# A minibinder against pyridoxamine 5'-phosphate oxidase

The starting design was a 72-residue helical minibinder laid across helices, strands and loops of its target, pyridoxamine 5'-phosphate oxidase from Methanomicrobia. All structures and binding effects described here were computed, not measured at the bench.

Target sequence: MHVVQWHQVIITVKELPKKVQDLFNDDQAVKVLATQAKNGMLHAVPLGSLRALAPNTLIFANILAKETHANMEETLKRGGWVSALAIKGGEAYQVRCKAKTYMTSGPAYDRMSEVLKARGMTAAGVWLLEPIEVINQSPGPNAGKPM

Starting binder: QNFLAGFFTKEDKERVTKRKRKALLKRMKAEGVTSEEDREVVRILERGNPNDEELDLILVAAMRFAPEDFFQ

Predicted structure:
């Protein structure tokens, strides 16, 4: 057992299992992000650009989601959580995340912007999320269990 | 398939200069790292001379820990 001696200033990242990364990166999967406003109101939106960039990182583009973006900024400021969900067929995975950073330039922004421009869309920026907890939501004996 | 493979361009990787890598290492140590991926990046940065796949990992860490240093 590894004891983290700096836990009061460090958030422990959960590295995503390969099958969770694969589902988030599958263009045929539905991807949803749930966020919370300052006043507590919940917001859920499908985000086609939501992907696993690395085992410790989810990424999505801010296109026209004003409420999601405002909720993300508030979450980053307060150190709160958001929830990402990927669904396809008999597989569903929920990832609870911290907001990590927002970028309006640089490599990740540029690469996402190229993809979106081909579809006639423009991103205002990109968000990075830090996975903290993974919950299996696939129907069956493992439903609701941490992974 | 690893989404990261092929996501960043050669030009993106060429911008990961020695000065930027030093700054990133300092930021990662100051904030503290809690994932094996980030611990691997720290090891790579301490060793120096990253290869192409290692530059992908460094770029992800750079955007998470020091994004302002990689803006143009």
């Amino acid at each position: 057992m590894h004891v983290v001696q700096w836990h009061q200033v460090i958030i422990t990242v959960k590295e995503l299992p390969k099958k969770v990364q694969d589902l988030f990166n599958d263009d045929q999967a539905v991807k949803v992000l749930a966020t919370q406003a300052k006043n507590g109101m919940l917001h859920a939106v499908p985000l086609g650009s939501l992907r696993a960039l690395a085992p410790n990182t989810l990424i999505f583009a801010n296109i026209l989601a004003k409420e999601t973006h405002a909720n993300m900024e508030e979450t980053l400021k307060r150190g709160g959580w958001v929830s990402a969900l990927a669904i396809k067929g008999g597989e569903a995975y929920q990832v609870r995340c911290k907001a990590k950073t927002y970028m309006t330039s640089g490599p990740a922004y540029d690469r996402m912007s190229e993809v979106l421009k081909a579809r006639g869309m423009t991103a205002a920026g990109v968000w990075l999320l830090e996975p903290i907890e993974v919950i299996n939501q696939s129907p069956g004996p493992n439903a609701g269990k941490p992974m | 398939q690893n989404f990261l493979a092929g996501f960043f361009t050669k030009e993106d990787k060429e911008r990961v200069t020695k000065r930027k890598r030093k700054a990133l290492l300092k930021r990662m140590k100051a904030e503290g790292v809690t994932s094996e991926e980030d611990r691997e990046v720290v090891r790579i940065l301490e060793r120096g001379n990253p290869n192409d796949e290692e530059l992908d990992l460094i770029l992800v860490a750079a955007m998470r820990f020091a994004p302002e240093d990689f803006f143009q």

The binder's N-terminal loop rested F3, F7 and F8 on a target surface running from N25 and L53 to P107 and R111. Binder residues 34 to 38, leading into helix 3, lay against the target's T12, V13, E15 and N56. Helix 4 crossed the target's strands, with its R64 reaching the target's E130. Each mutant was made from the running best and compared with it, and mutations always refer to the binder.

## The N-terminal loop and helix 1

The first mutant was F3R, in the loop where the phenylalanine lay against the target's N25, R51 and L53. It was predicted to weaken binding. The arginine left those residues for the target's A54 and P55. A ring can cover both a leucine and the aliphatic stem of an arginine, and a positive side chain probably suited the neighbourhood of R51 less well.

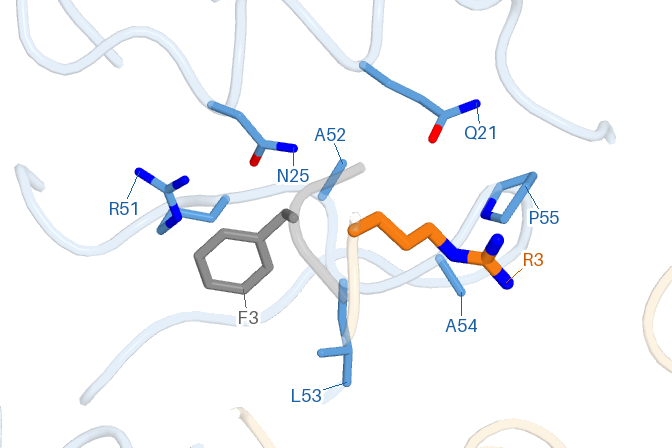
F3R near target N25, R51, L53, A54 and P55, with the old side chain in gray, the new one in orange and target residues in blue. Dashes in these pictures mark polar contacts in a single prediction; some don't hold up in repeat predictions, and the text doesn't count them.

Q1K+D12Y changed a terminal glutamine that grazed the target's K18 and D22, and a helix 1 aspartate that touched the target's P107 and formed a salt bridge with R111. This mutant was inferior by the score. K1 found no lasting partner, while Y12 met the target's G106 and P107 and hydrogen-bonded to D110. Those contacts may not have repaid the lost salt bridge, though either mutation could have been responsible.

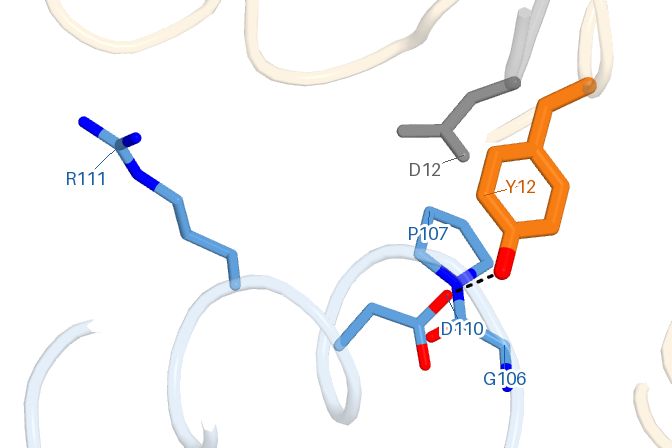
D12Y with target G106, P107, D110 and R111.

## Helix 3 and its neighbours across the interface

E37T+E40K altered two helix 3 glutamates. E40 had no steady target contact. E37 touched the target's P55 and N56 and made a backbone hydrogen bond to E15, but also held its negative charge near that glutamate. The modelled interaction got much stronger, and this became the running best. T37 kept the backbone bond and added another hydrogen bond to the target's E15, as did the binder's S35. K40 stayed off the target. Replacing charge repulsion with a hydroxyl donor was the likeliest explanation, although K40 may have helped by making the helix less acidic.

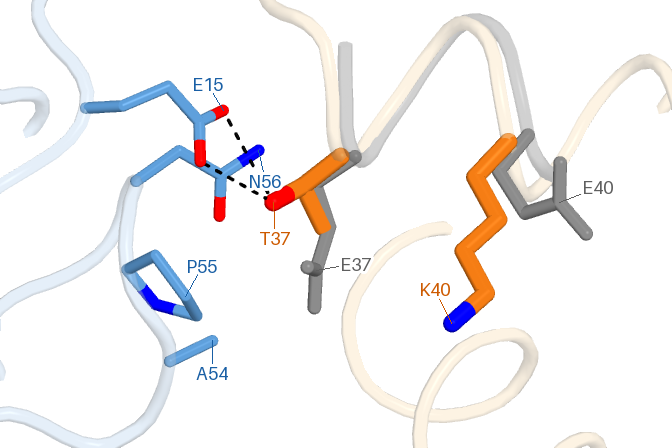
E37T and E40K, with target E15, A54, P55 and N56.

F3H+T37N replaced both that threonine and the ring lying on the target's N25, R51 and L53. Predicted binding weakened sharply. H3 turned to hydrogen-bond with the target's Q21 and N25, leaving R51 and L53. N37 retained only the backbone bond to E15. Both sites had given up contacts, so the cost could not be assigned to one.

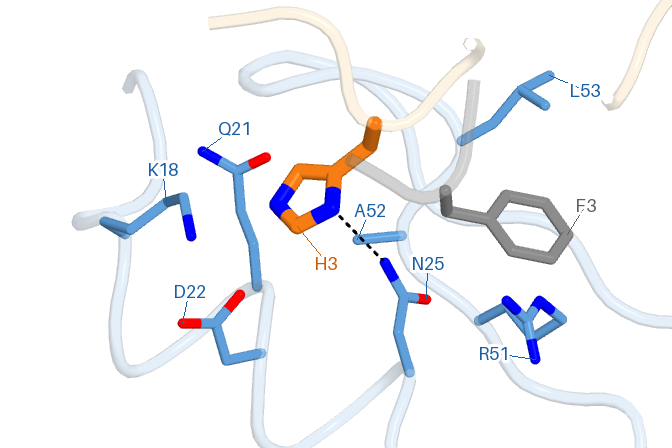
F3H with target Q21, N25, R51 and L53.

F3A+R64V shortened the same phenylalanine along with the helix 4 arginine, which lay against the target's T57 and K100 and paired with E130. The result was inferior by the score. A3 only brushed N25, V64 touched just K100, and the salt bridge from binder E31 to K100 also disappeared. The small side chains presumably could not replace the ring's coverage or the arginine's reach and charge.

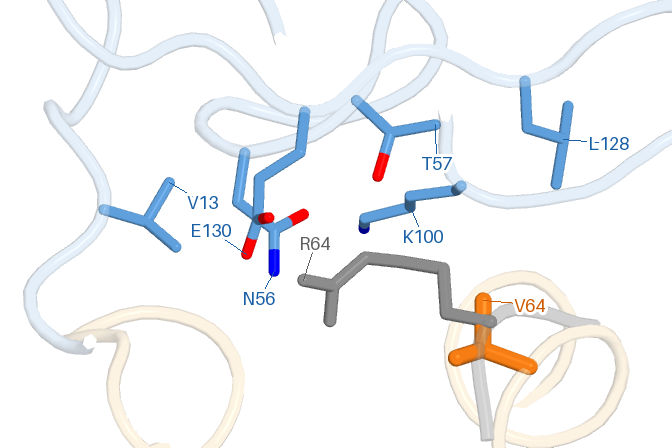
R64V with target T57, K100 and E130.

## The margins of helices 4 and 2

F65Y added a hydroxyl to a helix 4 residue with no steady target contact. The score was essentially unchanged, and the running best stayed as it was. Y65 also remained off the target, which probably explained the indifference, even though neighbouring R64 picked up contacts with the target's N56.

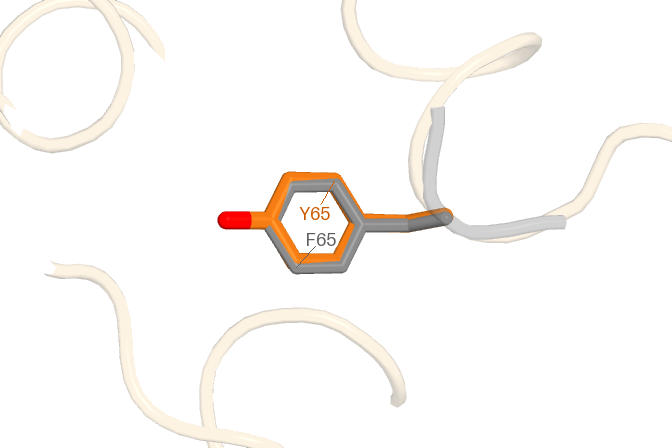
F65Y, with no target residue near enough to be drawn.

A23R put a long, charged side chain on helix 2, where the alanine had no regular partner on the target. It was predicted to strengthen binding and was carried forward. R23 made no steady contact either, but the binder's M63 gained a backbone hydrogen bond to the target's T101, and R64 no longer sat close to the like charge of K100. The effect seemed indirect, and the contacts did not reveal how it arose.

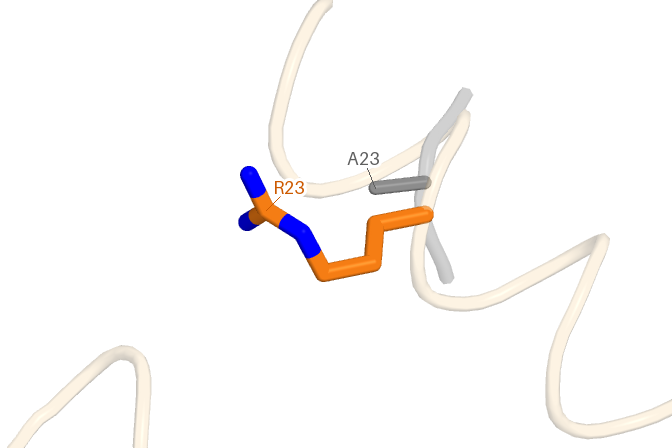
A23R, with no target residue within drawing range.

## The loop aromatics and their surroundings

F3W+F8L enlarged the ring on the target's N25, R51 and L53 and removed the one on P107 and A108. The modelled interaction became far weaker. W3 held R51 and L53 but lost N25, while L8 kept only P107. Between them, binder F7 slipped off the target's M112. The loop seemed to depend on side-chain shape as well as hydrophobicity, though the two mutations were not separated.

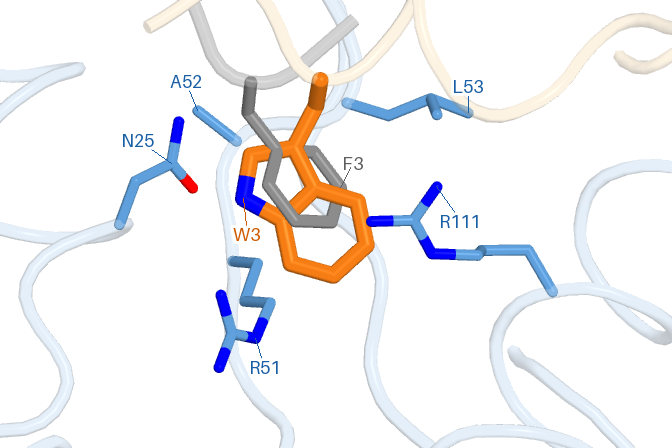
F3W with target N25, R51, L53 and R111.

F8Y+R64E added a hydroxyl to the ring on the target's P107 and A108, and reversed the charge of the arginine that touched T57 and K100 and paired with E130. This mutant was greatly inferior by the score. It could not be placed on the target with confidence, so there were no new contacts to read. A glutamate facing E130 would be expected to repel it, but the tyrosine may have contributed too.

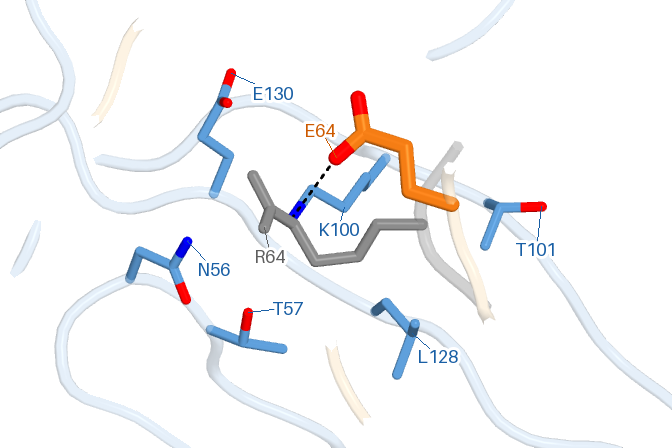
R64E with target T57, K100 and E130.

F3K changed only the phenylalanine covering the target's N25, R51 and L53. It was predicted to weaken binding severely. The lysine made only glancing contact with N25, and binder F7 again lost the target's M112. Like F3R, this single mutation suggested that a flexible cation could not stand in for the ring, which may also have positioned the rest of the loop.

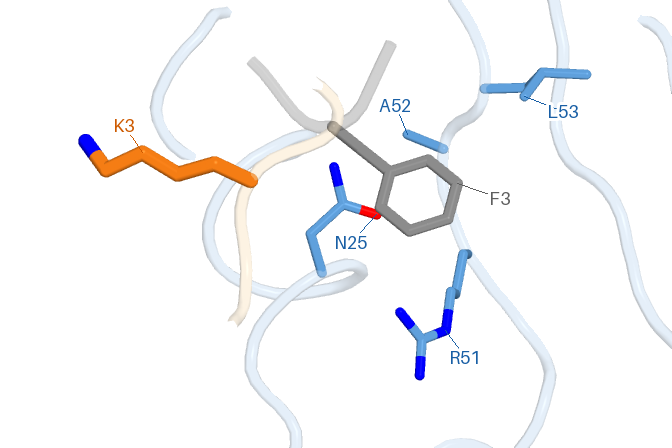
F3K with target N25, R51, A52 and L53.

## Helix 4 and the flanking helices

R27E+M63A reversed a helix 2 charge that had no steady target contact and trimmed a helix 4 methionine. M63 had touched the target's M103, P107 and A108, with a backbone hydrogen bond to T101. The modelled interaction got stronger, making this the running best. A63 touched only M103, and E27 stayed clear of the target. Meanwhile binder F8 and D12 settled against the target's R111, and V60 against A54. Less bulk may have let the binder seat differently, but the charge reversal could also have mattered.

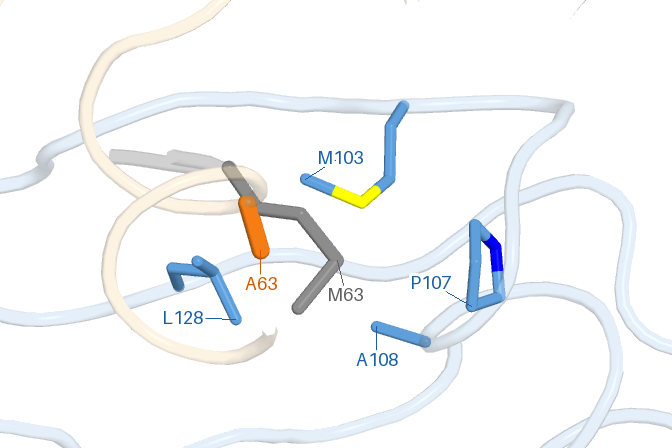
M63A with target M103, P107, A108 and L128.

L59M+R64H changed two helix 4 residues. L59 rested on the target's P107, and R64 now hydrogen-bonded to T57 and the backbone of N56 while pairing with E130. Binding was predicted to weaken greatly. M59 still touched P107. H64 kept the bond to T57 and met K100 and L128, but lost N56 and E130. A shorter, largely neutral histidine probably could not sustain that network, though a cost from the methionine remained possible.

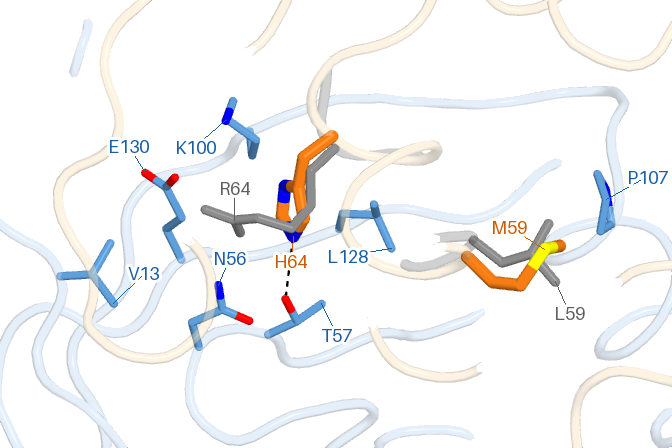
R64H and L59M, with target N56, T57, K100, P107 and E130.

D38Q+R64K replaced that arginine again, together with the helix 3 aspartate that also hydrogen-bonded to the target's N56. By the score, the mutant was far inferior. No reliable binding arrangement emerged. Lysine preserves the charge but lacks arginine's broad set of hydrogen-bond donors, and glutamine is longer than aspartate and neutral. Either might have disturbed the bonding around N56.

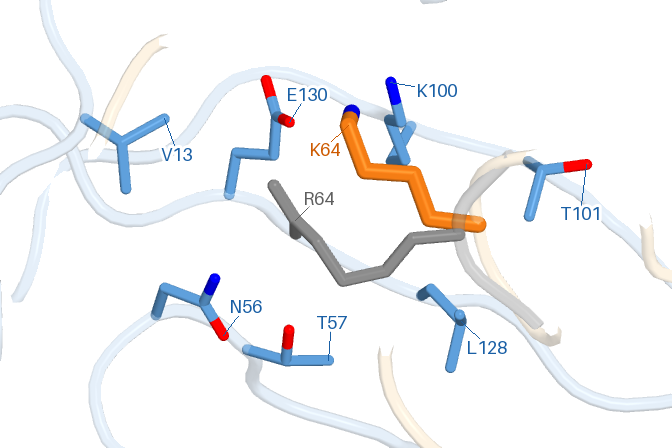
R64K, laid onto the earlier design's pose, with target N56, T57, K100 and E130.

## The loops facing R111 and N56

F7L+E31S changed the loop phenylalanine spanning the target's L53, R111 and M112, and the helix 2 glutamate paired with K100. The modelled interaction got considerably weaker. L7 reached only R111, and S31 had no lasting contact. Nonpolar coverage and a salt bridge were lost together, and both plausibly counted.

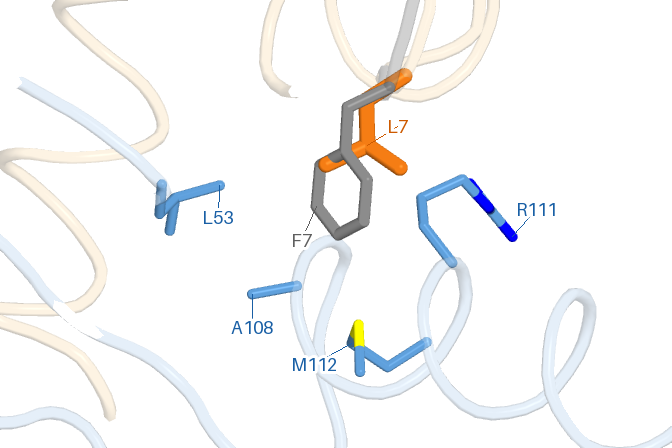
F7L with target L53, A108, R111 and M112.

T9I+F65I placed isoleucines at a loop position touching the target's R111 and a helix 4 position skimming K100. Predicted binding hardly moved, and neither mutation was kept. I9 still lay against R111, while I65 made no steady contact. Threonine and isoleucine are both beta-branched, so the loop may have needed little adjustment.

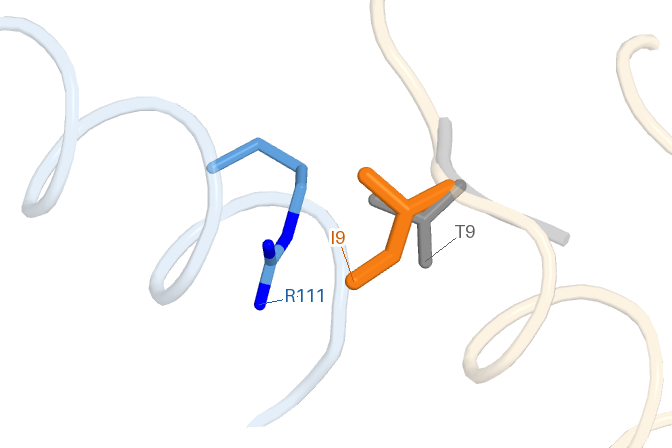
T9I with target R111.

F3L+S35A replaced the ring on the target's N25, R51 and L53, and a loop serine that touched V13 and hydrogen-bonded to E15 and N56. It was markedly inferior by the score. L3 kept only R51 and A35 only V13, while binder R64 lost its hydrogen bonds to the target's N56 and T57. Leucine apparently covered too little surface, and removing the hydroxyl may have loosened the polar network.

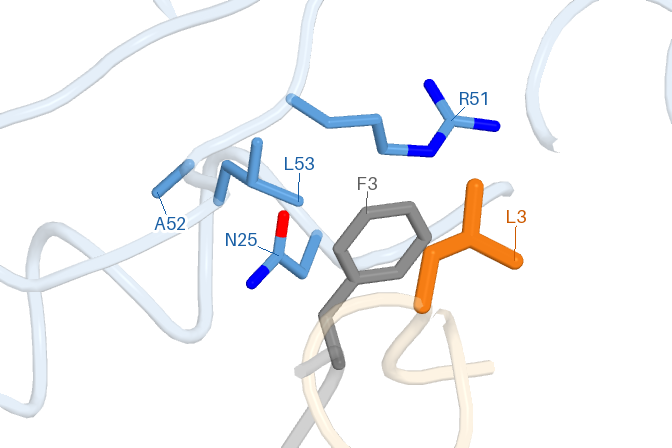
F3L with target N25, R51, A52 and L53.

## What this target wants from a binder

The best design overall carried A23R+R27E+E37T+E40K+M63A. It had a confidently modelled interface and was predicted to bind much more strongly than the start.

Final binder: QNFLAGFFTKEDKERVTKRKRKRLLKEMKAEGVTSETDRKVVRILERGNPNDEELDLILVAAARFAPEDFFQ

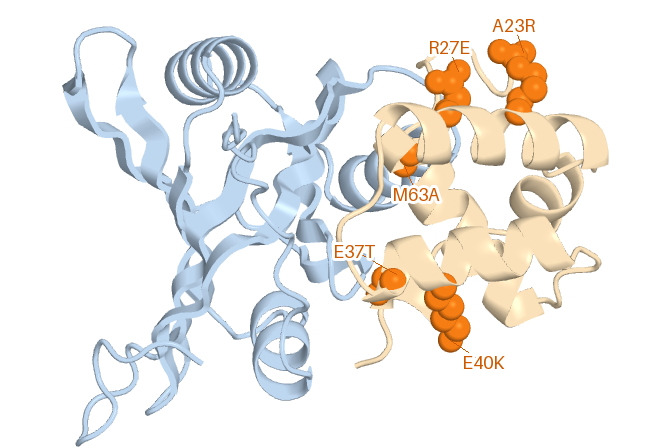
The final complex, with the target pale blue, the binder pale orange and side chains that differ from the start as orange spheres.

The predictions favored phenylalanine at binder position 3, over the target's N25, R51 and L53, since every mutant that replaced it fared worse. They also favored keeping F7 and F8 across the surface from the target's L53 and M112 to P107, with acidic D12 and E31 facing R111 and K100, although that evidence came from paired mutations.

Near the target's E15 and N56, the preferred side chains were short and polar, namely S35, T37 and D38. On helix 4, the predictions favored R64 linking the target's N56, T57 and E130, and a small alanine sufficed at position 63. These preferences also rested on double mutants. Positions 9 and 65 tolerated the changes tried, while the retained mutations at 23, 27 and 40 made no steady target contact and offered no clear rule.

The changes to avoid, by these predictions, were a cation at binder position 3, an acid facing the target's E15 or E130, and swaps that give up ring coverage or hydrogen bonds, even ones as conservative as phenylalanine to leucine or arginine to lysine.